# Interface edits in a minibinder against a Maf-like protein

The binder covered a largely nonpolar helical surface, bordered by polar and charged loops, on a Maf-like protein from Bacteria candidate phyla. The starting design was a three-helix minibinder of 71 residues. All structures and binding effects were computed and would need testing in the laboratory.

Target sequence: MNIAICGSLAFTYQFAELKQELETMGHEVAIPFTSRRILAGELTLEEILSAKGTGAAANLKAGTDVIRRYYEVVKESDAILVANYEKKGIPGYIGGNTFLEMGFAHVLHKPIFLLHPLPDLPYRDEMESMRPIITDRNLKQFEQQIEVETA

Starting sequence: MSEEYARSFRKLVAGLSLEDLRILLRVVRIRWRMGKDDPDPENVLFRPEYFELYKRMTEILKEEIERKEKQ

In silico complex, binder last:
Amino acid sequence: MNIAICGSLAFTYQFAELKQELETMGHEVAIPFTSRRILAGELTLEEILSAKGTGAAANLKAGTDVIRRYYEVVKESDAILVANYEKKGIPGYIGGNTFLEMGFAHVLHKPIFLLHPLPDLPYRDEMESMRPIITDRNLKQFEQQIEVETA
Amino acid sequence: MSEEYARSFRKLVAGLSLEDLRILLRVVRIRWRMGKDDPDPENVLFRPEYFELYKRMTEILKEEIERKEKQ
């Protein structure tokens, strides 16, 4: 399965762990472009998270990822995994960019998998109506047998 | 913000049902409002180019909804 991991860039190191785990199960996994740069040492997570409210240069690169993630990444995937860890004291945190990616997945009829239950946020009802599949960290729910086709 | 992205987004919405168009419009409007009212550093949408992105997406979605409602 081609799986796109979505979530706050604060969870970049968790994305890498999830990616490796899913790849061991036989899936192909995409993580955000900015997370790939952080993991490669080209940017620091601190640089991204410290750019509050002003749209600093690091946010131009994050903005590029946001534009591409609106529909192109979701369109090319078979499913999305929302890595909704706790943030700001909110269990299952889902921010605005991730919410938009869920919306694209929903209207493109791509399954939406959540790592954890939906957060208590003002847009919870909209996310519930997208009928995401809550895994509770059970990644076997992506499991599909790769059929060996005899040609 | 480019005409290339606008063409790509128009292709996407042209393939959506009226129901899905209405859902996506609601999602885009909610995302747009978060950028105005949410000081989260990941909400970098106080910049004019992102404001224009969501405005443009909304316009394209409304145009397609109107087209499909007339059929």

Each round edited the parent sequence, meaning the best design up to that point. Edited residues always belong to the binder, and the residues they contact to the target.

## Round 1

The edits were Ile30→Val, Pro41→Asp and Met57→Tyr. Ile30 in helix 2 had touched target Phe99 and Glu126, loop residue Pro41 had grazed Leu49, and Met57 in helix 3 had rested on Phe104.

The variant's predicted affinity was lower than that of the parent sequence. Val30 kept its partners and Asp41 made a backbone hydrogen bond to target Lys52, but Tyr57 moved to Ile67. Binder Phe9 also left target Phe104, so reduced burial of that ring may explain the decline.

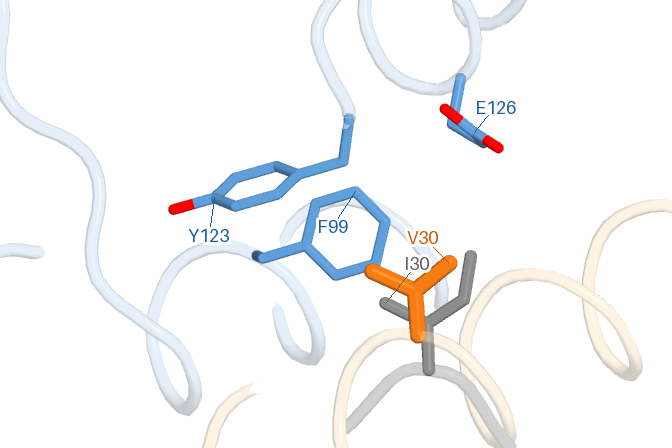
Ile30→Val is shown with the old side chain gray, the new one orange, and target Phe99, Tyr123 and Glu126 blue. In every panel, a dashed line is a polar contact in that particular model; the text follows the consensus of the predictions, so the two can differ.

## Round 2

This round combined Val28→Leu, Ile30→Arg, Arg31→Pro and Asp40→Tyr. Arg31 had hydrogen-bonded to target Asn97 and the Gly96 backbone, while Asp40 had formed a salt bridge with Lys88.

Taken as a whole, the variant was expected to bind far less tightly than the parent sequence, and it could not be placed reliably on the target. Proline lacks arginine's hydrogen-bond donors and probably distorted helix 2, although its effect was not isolated.

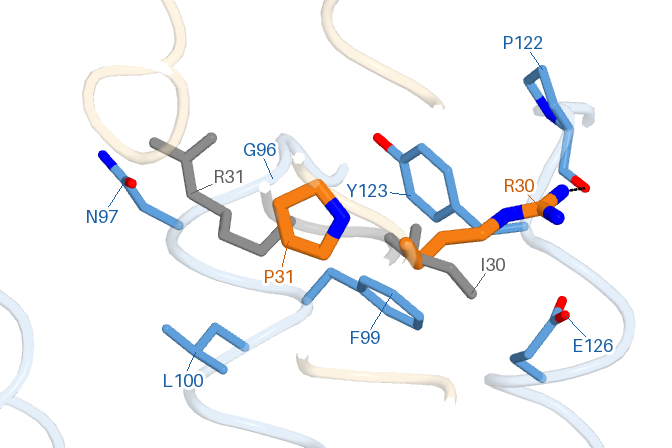
Arg31→Pro and Ile30→Arg are shown with target Gly96, Asn97, Phe99 and Glu126.

## Round 3

The edits were Leu16→Asn, Asp20→Val, Arg31→Lys and Glu42→Pro. Leu16 and Asp20 had touched target Val107, and Glu42 had made polar contacts with Ser8, the Leu9 backbone and Lys87.

Together, they pushed predicted binding sharply downward. Lys31 kept the hydrogen bond to target Asn97 but not to Gly96, Pro42 lost the polar contacts, and binder Phe9 and Leu12 left target Phe104. Polar anchoring and hydrophobic packing both appeared to suffer.

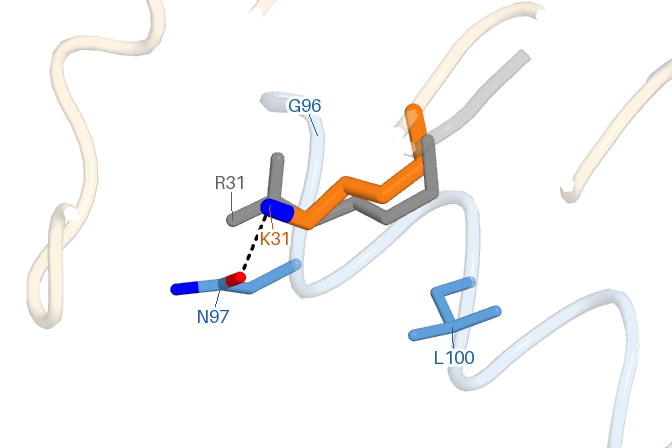
Arg31→Lys is shown with target Gly96, Asn97 and Leu100.

## Round 4

This round introduced Arg26→Lys, Glu42→His, Tyr50→Val and Tyr54→Phe. Arg26 had grazed target Glu126, while in helix 3 Tyr50 had touched Gly63 and Tyr54 had hydrogen-bonded to Tyr70.

Modelled affinity was about the same as that of the parent sequence, which was retained. His42 lost the glutamate's polar contacts, while Lys26 lay against target Glu126 and Phe54 against Ile67. Either the lost bonds contributed little or the new packing offset them.

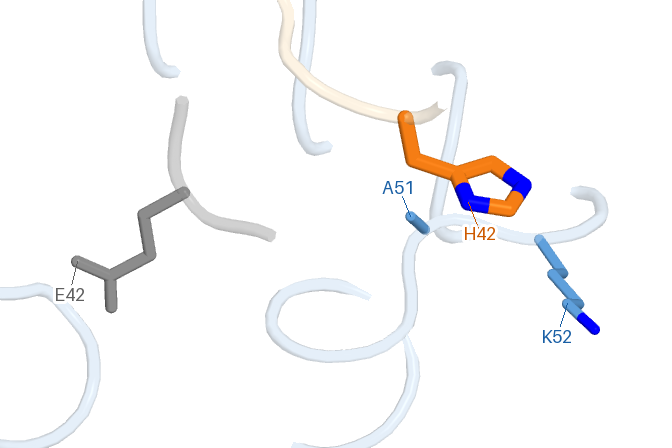
Glu42→His is shown near target Ala51 and Lys52, with the old binder overlaid on the new pose.

## Round 5

The edits were Tyr5→Phe and Phe9→Asp in helix 1, and Leu24→Val in helix 2. Tyr5 had touched target Ile67, Phe9 had lain against Tyr71 and Phe104, and Leu24 against Phe104 and Val107.

The variant was predicted to bind much less tightly than the parent sequence, and no dependable binding arrangement emerged. Burying a charged aspartate among aromatic rings is costly, making it a plausible contributor.

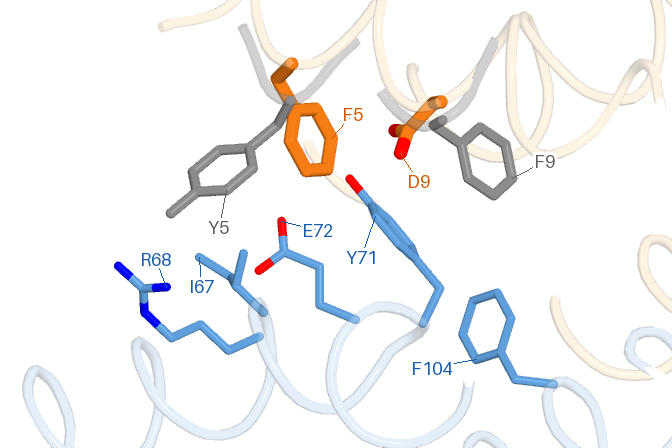
Tyr5→Phe and Phe9→Asp are overlaid on the earlier pose beside target Ile67, Tyr71 and Phe104.

## Round 6

This round combined Leu16→Ile, Arg31→Met, Met34→Lys and Glu42→Met. Met34, one helical turn beyond Arg31, had nestled against target Gly96, Phe99 and Tyr123.

The edits drove computed binding steeply downward. Ile16 still touched target Val107, but Met31 made no hydrogen bonds, Lys34 found no stable partner, and Met42 moved to Leu49. Removing polar bonds while adding charge at a packing position probably loosened helix 2 from the target.

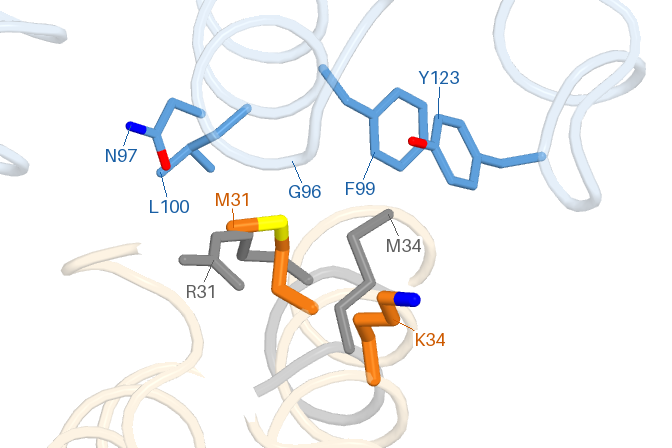
Arg31→Met and Met34→Lys are shown with target Gly96, Asn97, Phe99 and Tyr123.

## Round 7

The edits were Tyr5→Ile, Ile30→Met, Arg31→Leu and Tyr54→Leu. Tyr5, Arg31 and Tyr54 had all hydrogen-bonded to the target, and Ile30 had rested on Phe99.

Predicted affinity fell below that of the parent sequence. Met30 additionally reached target Pro122 and Tyr123, but Leu31 offered only nonpolar contact, and Ile5 and Leu54 largely disengaged. These losses seemingly outweighed the added packing.

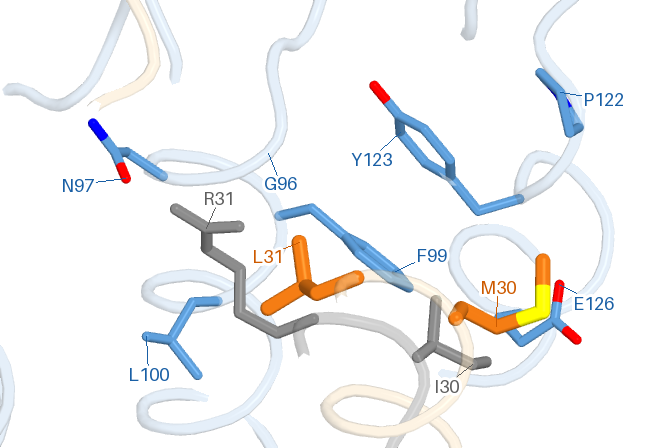
Arg31→Leu and Ile30→Met are shown with target Gly96, Phe99, Leu100 and Tyr123.

## Round 8

This round introduced Leu16→Ile, Leu24→Ala, Arg26→Leu and Phe46→Tyr. Both leucines had touched target Val107, with Leu24 also covering Phe104, whereas loop residue Phe46 had no lasting contact.

The variant was expected to bind far more weakly than the parent sequence, and its position on the target was unresolved. Alanine at position 24 may have left a hydrophobic gap, though no contacts were available to confirm this.

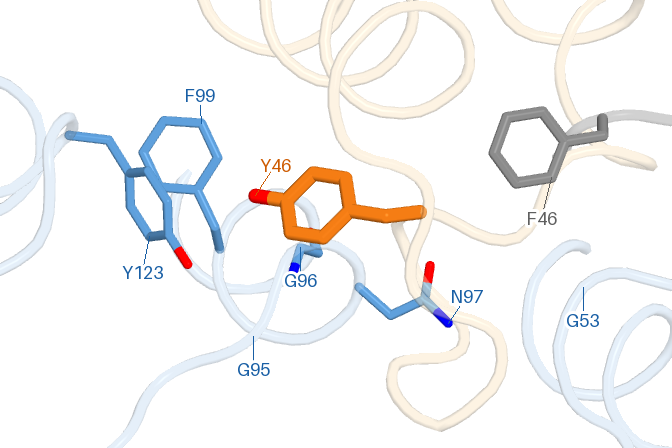
Phe46→Tyr is overlaid on the earlier pose near target Gly95, Gly96 and Asn97.

## Round 9

The edits were Asp20→Gly, Val28→Ile, Arg31→Leu and Glu42→Ala. Asp20, Arg31 and Glu42 had hydrogen-bonded to target His109, Asn97 and Ser8, respectively, and Val28 had grazed Leu100.

This combination moved modelled binding downward. Those bonds disappeared, Ile28 remained peripheral, and packing on target Phe104 and Val107 thinned. The nonpolar replacements apparently offered little in exchange for the polar anchors.

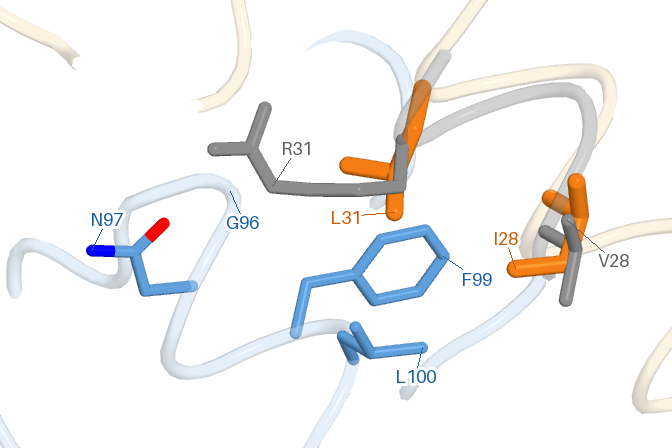
Arg31→Leu and Val28→Ile are shown with target Gly96, Asn97, Phe99 and Leu100.

## Round 10

This round combined Leu12→Lys, Leu16→Gly, Asp20→Ser and Leu24→Ala. The original residues had together covered target Tyr71, Phe104, Val107 and Leu108.

Computed affinity was far below that of the parent sequence, and no trustworthy complex was obtained. Exchanging leucines for charged or tiny residues probably dismantled the face that matched this nonpolar patch.

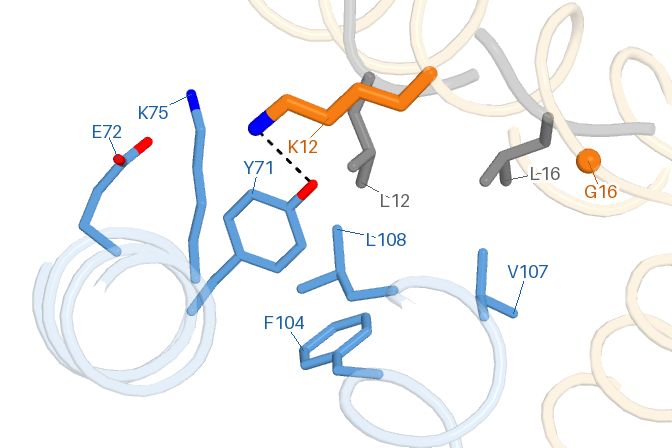
Leu12→Lys and Leu16→Gly are shown with target Tyr71, Phe104, Val107 and Leu108.

## Round 11

The edits were Ser8→Glu, Ile23→Phe, Asp40→Glu and Leu45→Ile. Ser8 had hydrogen-bonded to target Tyr71, Ile23 in helix 2 had touched His106 and Val107, and Asp40 had bonded to Lys88 and Tyr93. Leu45 had no stable partner.

The variant was predicted to bind more tightly and became the parent sequence. Phe23 spanned target His106 and Met130, while Glu8 and Glu40 made only glancing contacts and Ile45 stayed uninvolved. The aromatic ring's longer reach was a likely benefit, but it was not tested alone.

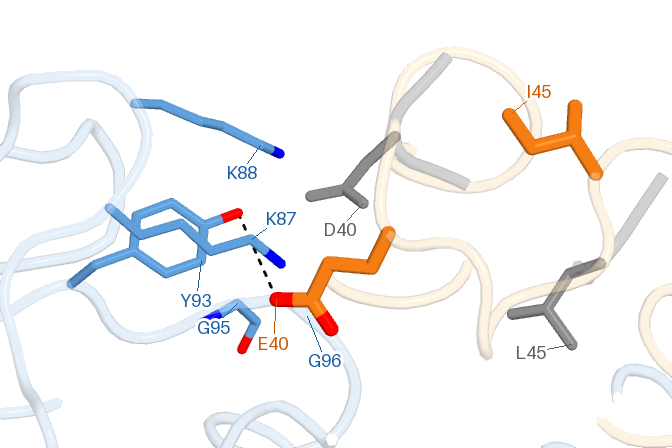
Asp40→Glu and Leu45→Ile are shown with target Lys87, Lys88 and Tyr93.

## Round 12

This round introduced Tyr5→Phe, Val13→Ala and the reversal Phe23→Ile. Tyr5 had touched target Ile67, Arg68 and Tyr71, Phe23 had reached Met130, and Val13 had no lasting contact.

The edits lowered predicted binding relative to the new parent sequence. Phe5 kept its partners, but Ile23 did not reach target Met130, and binder Phe9 left target Phe104. This was consistent with a useful role for Phe23, although the other edits may have contributed.

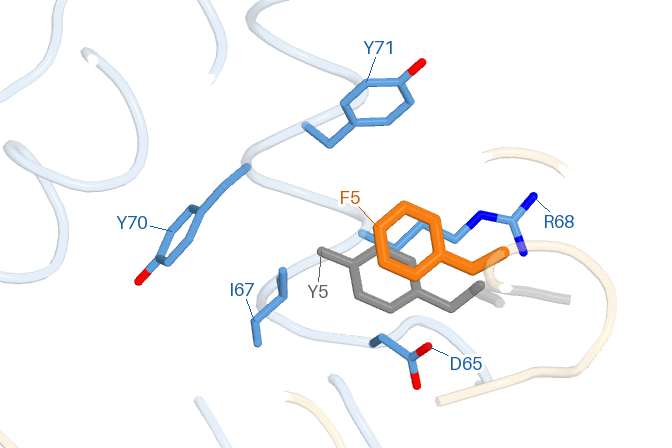
Tyr5→Phe is shown with target Ile67, Arg68 and Tyr71.

## Round 13

The edits were Phe9→Tyr, Phe23→Leu, Arg26→Ile and Asp38→Gln. Phe9 had rested on target Tyr71 and Phe104, Arg26 had formed a salt bridge with Glu126, and Asp38 had grazed Lys88.

Modelled affinity was much lower than that of the parent sequence. Tyr9 only skimmed target Phe104, Leu23 missed Met130, Ile26 lost the salt bridge, and Gln38 disengaged. The decline probably reflected these losses combined.

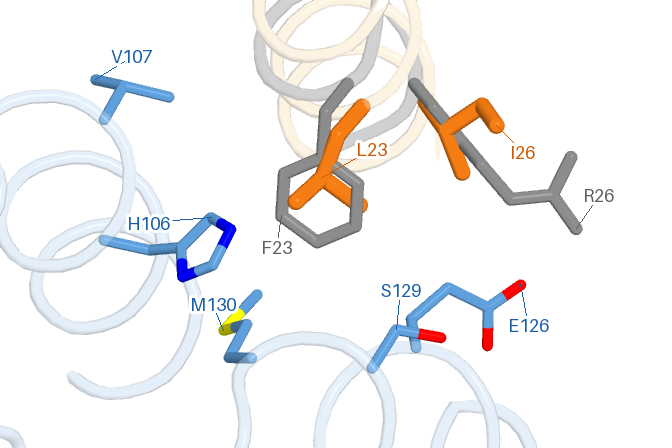
Phe23→Leu and Arg26→Ile are shown with target His106, Glu126 and Met130.

## Round 14

This round combined Tyr5→Phe, Leu12→Gln, Val28→Asp and Asp38→Ser. Leu12 had sat against target Tyr71, Phe104 and Leu108, with Val28 at the edge of Leu100.

The variant was expected to bind far less tightly than the parent sequence. Gln12 hydrogen-bonded to target Glu72 but left Phe104 and Leu108. Binder Glu8 approached the like-charged target Glu72, and binder Arg31 lost target Asn97. The new bond apparently could not repay the lost contacts and added repulsion.

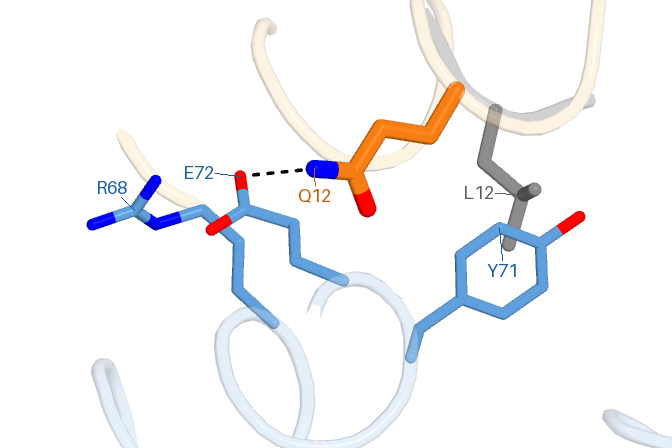
Leu12→Gln is shown with target Arg68, Tyr71 and Glu72, with the old binder overlaid on the new pose.

## Round 15

The edits were Leu24→Ile, Ile30→Val and Glu40→Gln. Leu24 had covered target Phe104 and Val107, Ile30 had touched Phe99, Tyr123 and Glu126, and Glu40 had skimmed the Lys88 loop.

These edits pushed computed binding downward. Ile24 kept its partners and added target Gly103, but Val30 retained only Phe99 and Gln40 disengaged. Reduced packing at position 30 was an uncertain explanation, since valine had kept those contacts in round 1.

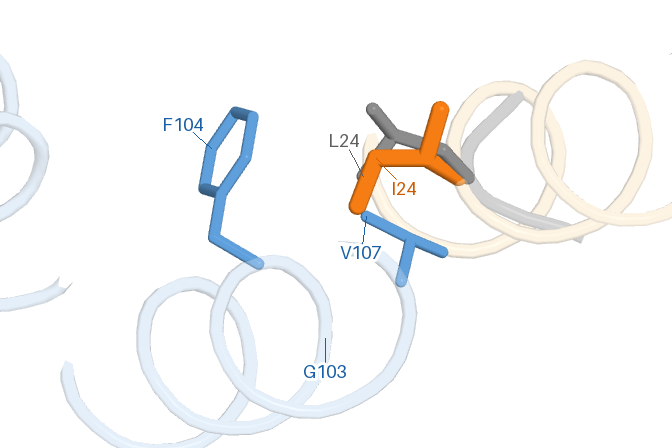
Leu24→Ile is shown with target Gly103, Phe104 and Val107.

## Round 16

This round introduced Pro39→Asp, Asn43→Thr and Glu66→Ala. In the binder loop, Pro39 had touched target Lys88 and Asn43 had grazed Asn97. Glu66 in helix 3 had no stable target partner.

Predicted affinity was higher than that of the parent sequence, and the edits were kept. Asp39 hydrogen-bonded to target Ser8 and the Leu9 backbone and formed a salt bridge with Lys87. As the binder shifted, its Asp37 bonded to the target Gly96 and Asn97 backbones, while Thr43 and Ala66 made little or no contact. The reorganized acidic loop plausibly explained the gain, though no edit was isolated.

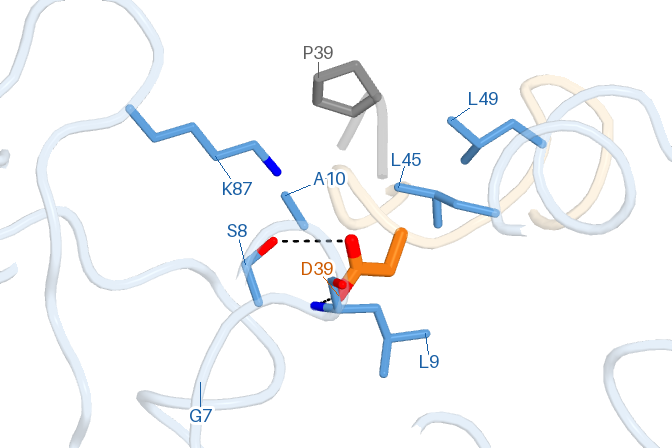
Pro39→Asp is shown with target Ser8, Leu9 and Lys87, with the old binder overlaid on the new pose.

## Final design and target preferences

The best design came from round 16 and carried Ser8→Glu, Ile23→Phe, Pro39→Asp, Asp40→Glu, Asn43→Thr, Leu45→Ile and Glu66→Ala. It was predicted to bind far better than the starting design, with a confidently modelled interface.

Final sequence: MSEEYAREFRKLVAGLSLEDLRFLLRVVRIRWRMGKDDDEPETVIFRPEYFELYKRMTEILKEEIARKEKQ

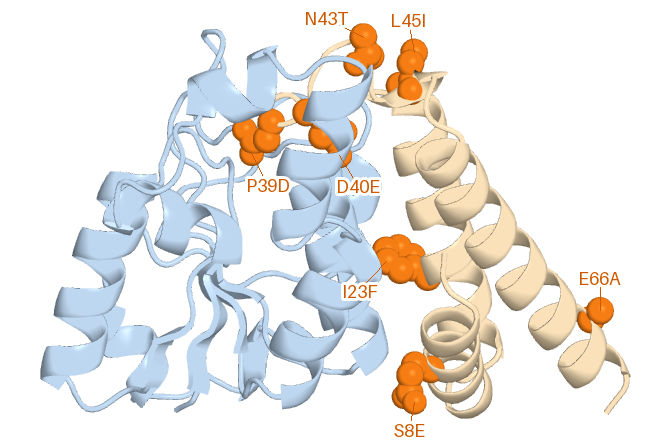
The final complex is shown with the target pale blue, the binder pale orange, and side chains that differ from the start as orange spheres.

The predictions favored a continuous hydrophobic face, with binder Phe9, Leu12, Leu16 and Leu24 covering the target patch around Phe104 and Val107, and binder Tyr5 beside target Ile67. Along helix 2, they favored an aromatic Phe23 reaching target His106 and Met130, and nonpolar Val27, Ile30 and Met34 over the target surface around Phe99 and Tyr123.

At the polar margin, the preferred design paired binder Arg31 with target Asn97 and binder Arg26 with target Glu126. Acidic residues at binder positions 37 to 40 engaged target Ser8, Lys87, Lys88 and Asn97.

The predictions disfavored variants with polar or charged residues at binder positions 9 and 12, smaller side chains at 24, or any tested replacement of Arg31. Because edits always came in groups, these preferences were patterns across variants and not isolated effects.